User: My target is a CENP-V/GFA domain-containing protein from Colletotrichum, and I have a 67-residue minibinder. Where does it sit?

Target: MTSEFAKPTSITGGCLCGSIRYRVDFPPTHDFISACQTCQCTQCRRSTGSLFFPIHMVPKSALTFLTTPTPPTLKSFRATPGAERCFCGDCGSFLFWRSDTSDTIDLAVGCIDPEYLFGEEQRVSDNTAREAGGQGKRNEGFGRALAGAVTHMWCANEIAGVTDGMLRGKKMERDSKHGVVLYED

Starting binder: GEPLTEAEEAKVAAYKEFFQRFAEANGIDLSDFSDPEAIEAVREAIDRQGLQDNAYAFEDLIELLQR

Folding the sequences together gives this model.
Amino acid sequence: MTSEFAKPTSITGGCLCGSIRYRVDFPPTHDFISACQTCQCTQCRRSTGSLFFPIHMVPKSALTFLTTPTPPTLKSFRATPGAERCFCGDCGSFLFWRSDTSDTIDLAVGCIDPEYLFGEEQRVSDNTAREAGGQGKRNEGFGRALAGAVTHMWCANEIAGVTDGMLRGKKMERDSKHGVVLYED
Amino acid sequence: GEPLTEAEEAKVAAYKEFFQRFAEANGIDLSDFSDPEAIEAVREAIDRQGLQDNAYAFEDLIELLQR
């Protein structure tokens, strides 16, 4: 119950070119700690081009597309018949992972709009920070709630000396359904 | 348990076809899903390749086949 970080009631996000825009309205009971995870599976690495895939899991019913109900640029790839890896066909932004049978959807946290991740006052303070000779005025946002994962999946694929230094917390061999804890730091 | 619905039967058929091709590409004979050594070999191939979507789907298939 005790939270040391701010939690949003809603957020927006979208792809790089802007053709896909969404809002998430969090249920009042949303567990921001368990929803926030990373994955180092090969499919996440290839589909995102990144060393790991940070996610925030929300109910499918919490997500609303803003510009159209069915954005025409929203494309998907099915590595298996039962799940989709969703991206923008115009700009390539990876947006979601979703299973056909789950009532949740995994958001690519990097597509959440910046003001929710680290706030907006940073740009107003840029000249002040330079004059003070240090880092600027600290911005707030909901970065710990949205992207501060402490559970990490597919750490059997961990890159020794690289990703083990980037992620702290519980290191699962695989996902929570099929894996065991390898270690925790 | 309860018999499979038509939708579950279609899902099982699609998953069987997919995993038989996956097994063949990995040198595993998974012709009818009855050999526990072949099933474990598929699991090991999925794990070695780091294939989360395949792991998720394969266990869903195995659970459905046990009903």

Model: It covers target residues Cys41 to Gln43, the Ala79 to Gly82 loop, Arg85, Trp97, Trp154 and Arg174. All structures and outcomes here are predictions, with no measurements behind them.

User: Does A14V/D47E/G50E impair binding?

Model: Yes, predicted binding is severely impaired, and no reliable pose emerges. Originally, binder Ala14 touches target Pro81, Asp47 forms a salt bridge with target Arg174, and Gly50 shares a backbone hydrogen bond with target Thr42. Losing glycine may strain that binder loop, though the edits aren't separated.

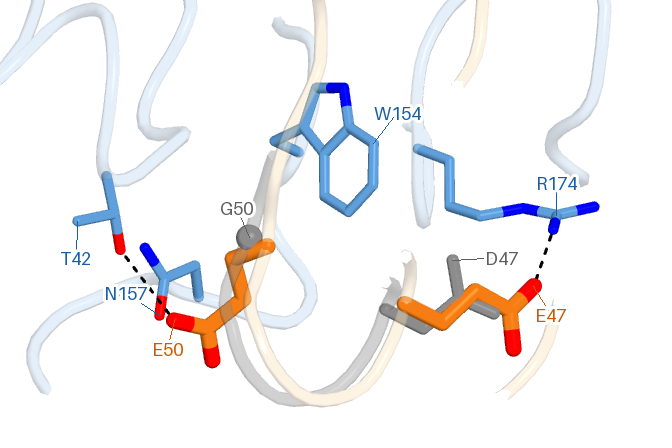
G50E and D47E near target Thr42 and Arg174, with old side chains gray, new ones orange and target residues blue. These views use one predicted model apiece and draw its polar contacts as dashes; the description keeps to bonds found in a majority of the models.

User: Before I order Q52K/N54E/E63F, does it hurt binding?

Model: No, it's predicted to be essentially neutral, so the start remains the working design. Binder Lys52 loses glutamine's hydrogen bond to target Trp154 but reaches target Cys39. Glu54 preserves a hydrogen bond to target Gln43, and position 63 makes no steady contact either way.

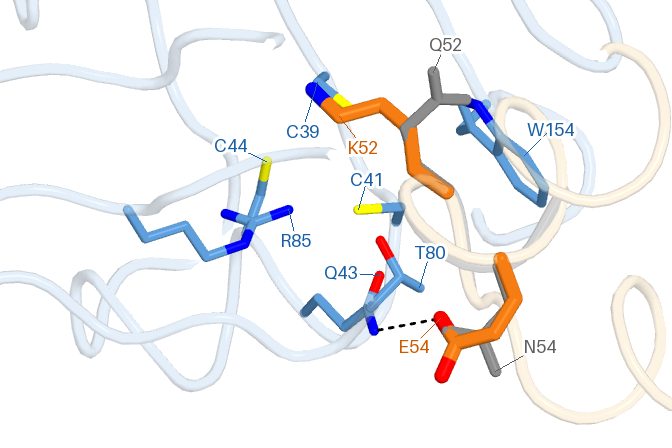
Q52K and N54E beside target Cys39, Gln43 and Trp154.

User: Does Y15F/D53S/Y56F hold on more tightly?

Model: Seemingly not; its modelled grip loosens drastically, leaving no dependable placement. Binder Asp53 normally pairs with target Arg85 and hydrogen-bonds to target Trp97, which short, neutral serine probably cannot reproduce. The binder's tyrosines, against target Pro81 and Trp97, also lose their hydroxyls.

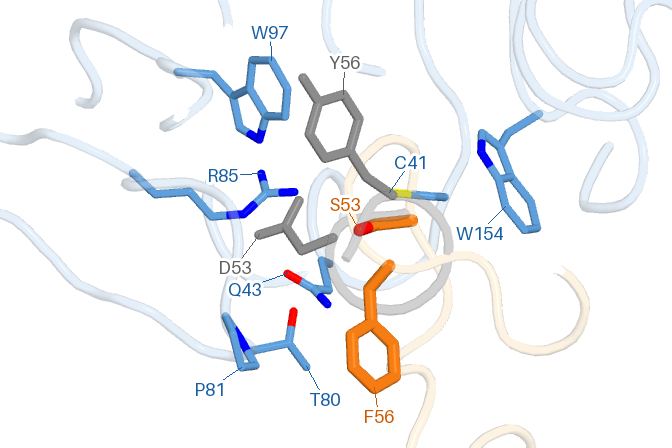
D53S and Y56F near target Arg85 and Trp97.

User: Does F18V/D53E strengthen or weaken the complex?

Model: It greatly weakens the predicted complex, whose geometry becomes uncertain. Glutamate keeps binder Asp53's charge but may be too long for its niche. Valine also offers less surface than binder Phe18, which lies along target Ala79, Thr80 and Pro81.

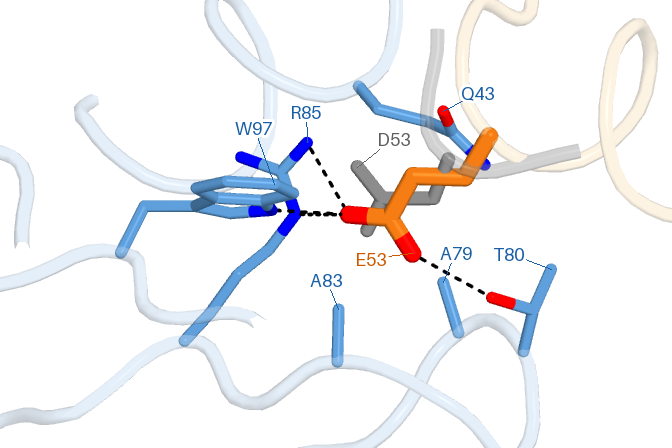
D53E among target Gln43, Arg85 and Trp97.

User: Does D47R/D53H bind more tightly than the working design?

Model: No, far less tightly in the prediction, with no trustworthy pose. Both binder aspartates form salt bridges, to target Arg174 and Arg85 respectively, so lost charge pairing is a plausible cause.

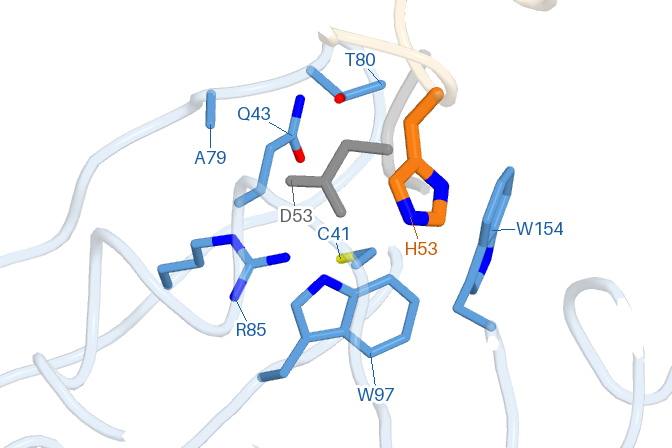
D53H beside target Arg85 and Trp97.

User: Does A14M/E59L undermine what the working design does well?

Model: No, it's predicted to keep pace, and isn't adopted. Binder Met14 and Leu59 touch target Pro81 and His178 as their predecessors do, suggesting tolerant positions.

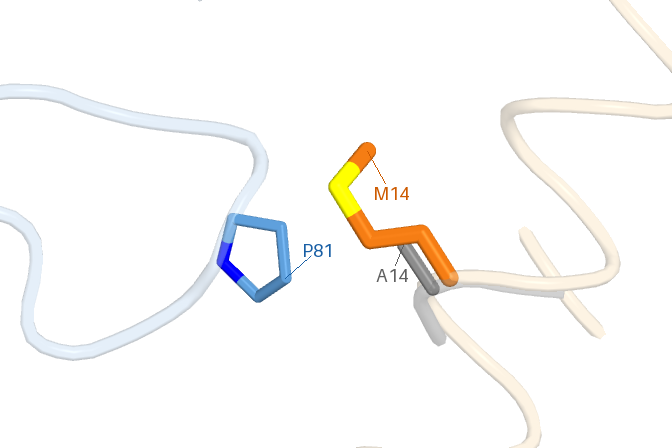
A14M beside target Pro81.

User: Does K11M/D47N/Q52K impair binding?

Model: No, it improves predicted binding and becomes the working design. Binder Met11 still meets target Thr101, while Asn47 touches target Arg174 without the salt bridge. Lys52 lies against target Cys41, Trp154 and now Cys39, perhaps offsetting its nearness to positive target Arg85. Q52K also appears in a neutral mutant, so no single edit earns the credit.

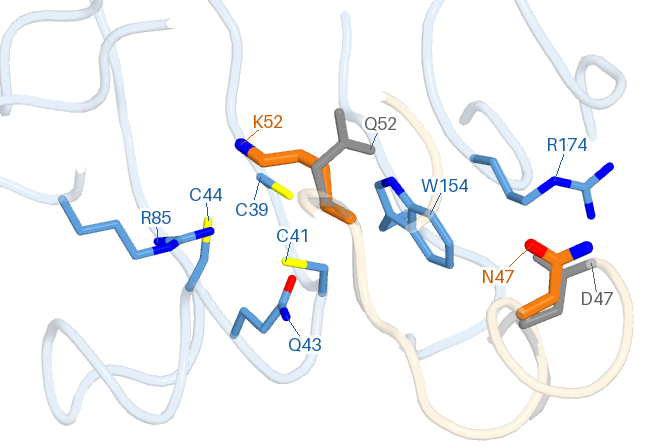
Q52K and D47N with target Cys39, Trp154 and Arg174.

User: Before I order F18V/D53Y/Y56H, does it hurt binding?

Model: Yes, predicted binding suffers badly, and the pose is unresolved. Tyrosine cannot supply binder Asp53's charge for target Arg85. The other edits may thin the packing of binder Phe18 against target Pro81 and of Tyr56 against target Trp97.

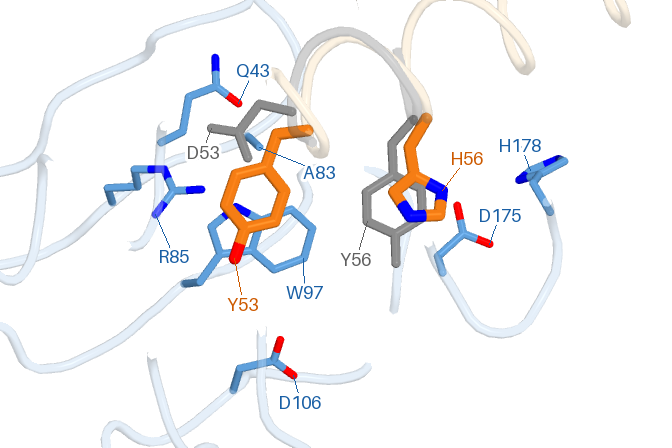
D53Y and Y56H, laid onto the earlier pose, near target Arg85 and Trp97.

User: Does L51K/D53F/A55I hold on more tightly?

Model: Seemingly not; its computed grip is far looser, with no credible docking. Beforehand, binder Leu51 touches target Gln43 and Ala55 touches target Trp154. Isoleucine might crowd that ring, while phenylalanine removes binder Asp53's carboxylate.

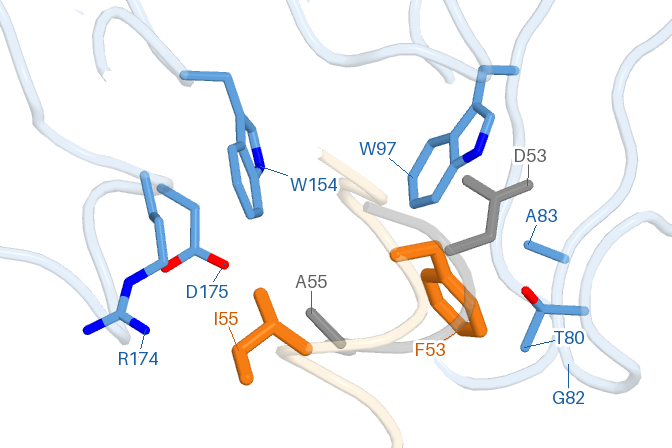
D53F and A55I near target Trp97 and Trp154.

User: Does A14W/F18R strengthen or weaken the complex?

Model: It weakens the modelled complex. Binder Trp14 rests on target Pro81, which alanine only grazes, but Arg18 loses phenylalanine's contacts with target Thr80 and Pro81. Binder Met11, Tyr15 and Asn54 also shed contacts. That target loop may prefer an aromatic face to a flexible, charged chain.

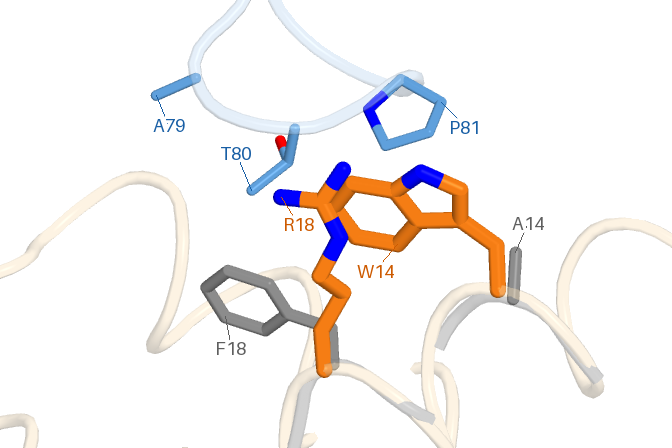
F18R and A14W by target Thr80 and Pro81, with the old binder laid onto the new pose.

User: Does F18W/D53I bind more tightly than the working design?

Model: No, it's expected to bind less tightly. Binder Trp18 keeps the loop packing and adds a hydrogen bond to target Ala79's backbone. Ile53, however, merely touches target Thr80, giving up aspartate's bonds to target Gln43, Arg85 and Trp97, which likely outweighs the gain.

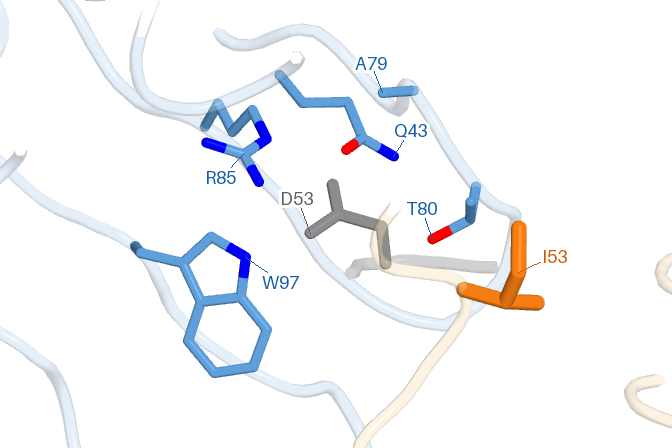
D53I among target Thr80, Arg85 and Trp97.

User: Does G50I/D53F undermine the working design?

Model: Yes, it heavily undermines predicted binding, leaving no convincing pose. Branched isoleucine may distort the binder backbone where Gly50 bonds to target Thr42, and phenylalanine cannot form the salt bridge to target Arg85.

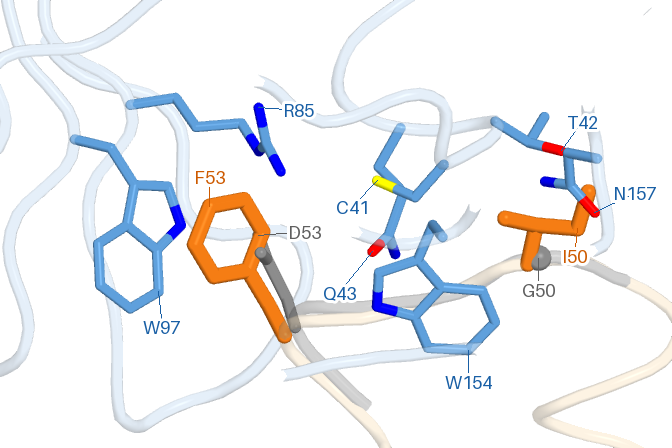
D53F and G50I, laid onto the earlier pose, near target Thr42 and Arg85.

User: Does K52L/A57L/E59R impair binding?

Model: Yes, computed binding falls sharply, and placement is unreliable. Leucine may fit poorly where binder Lys52 stretches along target Cys39, Cys41 and Trp154, or where little Ala57 meets target Thr80. Position 59 also reverses charge beside target His178.

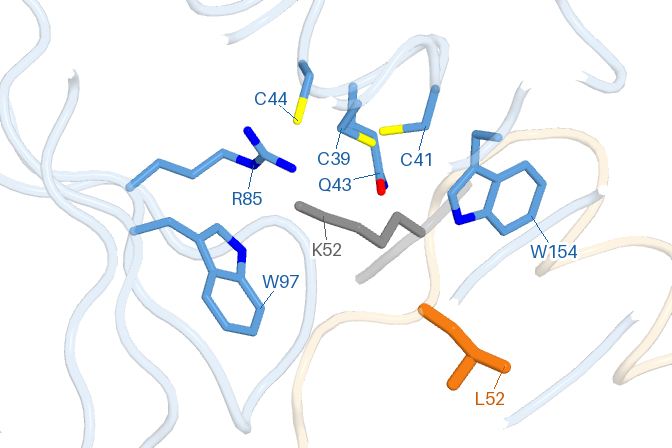
K52L, laid onto the earlier pose, by target Cys39, Cys41 and Trp154.

User: Before I order R21E/Y56I, does it hurt binding?

Model: No, it's actually predicted to help, and both edits join the working design. Binder Ile56 keeps tyrosine's contact with target Trp97 but leaves target Asp175, and Phe18 regains target Ala79. Neither residue at binder position 21 steadily touches the target. A compact hydrophobe may suit the tryptophan, but the contacts don't settle the cause.

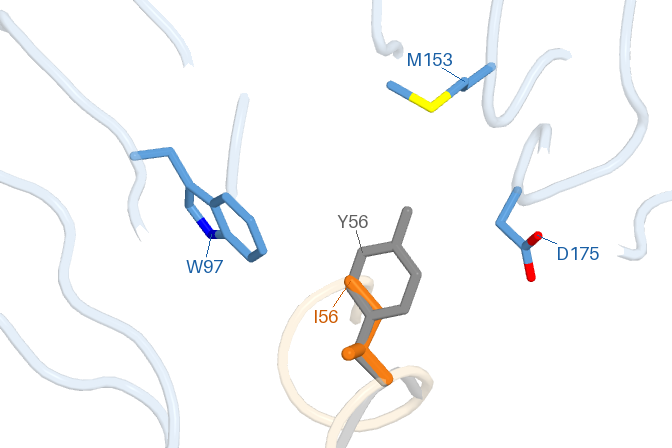
Y56I beside target Trp97 and Asp175.

User: Does K52Y/A55L/I56N hold on more tightly?

Model: Seemingly not; its predicted grip loosens. Binder Tyr52 trades target Cys39 for Asp175, and Leu55 additionally reaches target Arg174 and His178. Polar Asn56 only brushes target Trp97, so losing isoleucine's packing may cost more than the new contacts return.

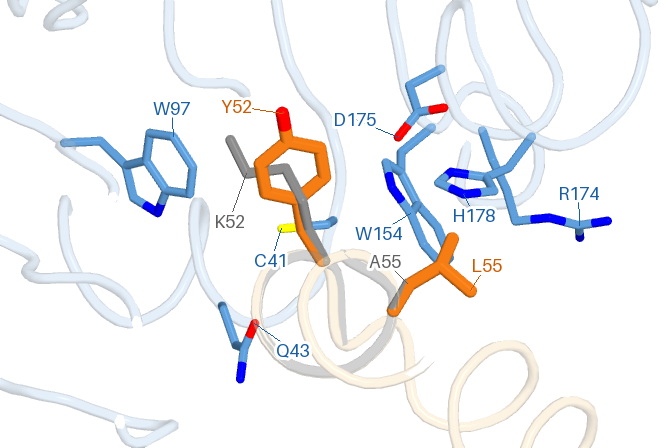
K52Y and A55L near target Trp154, Arg174 and Asp175.

User: Does G50P/I56P/A57G strengthen or weaken the complex?

Model: It weakens it severely in the prediction, with no clear pose. Proline restricts the binder loop that bonds to target Thr42, while proline and glycine together probably destabilize the binder helix facing target Trp97.

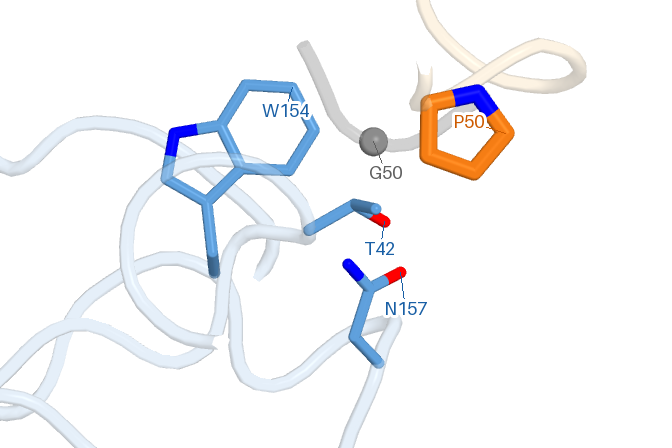
G50P, laid onto the earlier pose, near target Thr42 and Asn157.

User: Does K52H/N54M/D60Y bind more tightly than the working design?

Model: No, it's modelled to bind far less tightly. Binder His52 gains a hydrogen bond to target Trp154 but leaves target Cys39, and Tyr60 meets target Thr101 more fully. Met54 drops the hydrogen bond to target Gln43, and Ile56 slips off target Trp97. Those losses may dominate.

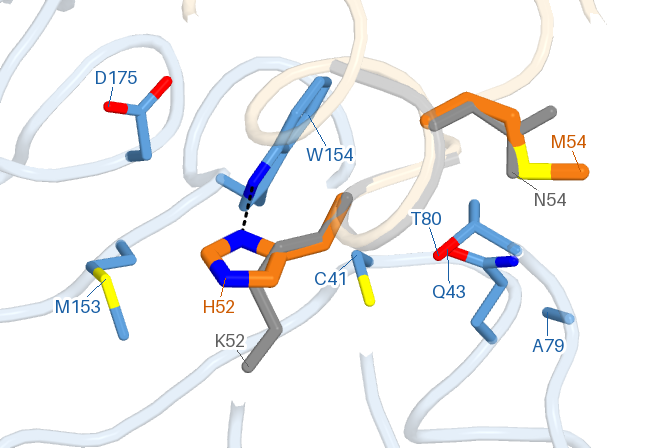
K52H and N54M among target Gln43, Thr80 and Trp154.

User: Which design comes out best?

Model: The one carrying K11M/R21E/D47N/Q52K/Y56I, which has a confidently modelled interface and far better predicted binding than the start.

Final binder: GEPLTEAEEAMVAAYKEFFQEFAEANGIDLSDFSDPEAIEAVREAINRQGLKDNAIAFEDLIELLQR

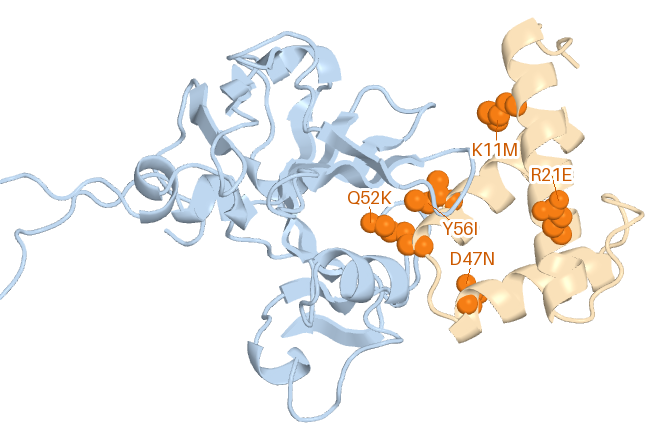
The final complex, with the target pale blue, the binder pale orange and the changed side chains as orange spheres.

User: What does this target want from a binder?

Model: The predictions favor an interface built on binder residues 49 to 56, though every mutant combines edits, so individual preferences are inferred. Keep Gly50 for its backbone bond to target Thr42, and Asp53 as a short acid linking target Gln43, Arg85 and Trp97. Every mutant replacing either fares worse.

They also favor long, unbranched Lys52 along target Cys39, Cys41 and Trp154, a hydrogen-bonding side chain at 54 for target Gln43, and hydrophobic Ile56 against target Trp97. Aromatics at binder positions 15 and 18 cover the target's Pro81 loop, while neutral Asn47 suffices to hydrogen-bond with target Arg174. Avoid a small or charged residue at binder position 18, extra bulk at 55 and 57, and helix breakers at 56 and 57.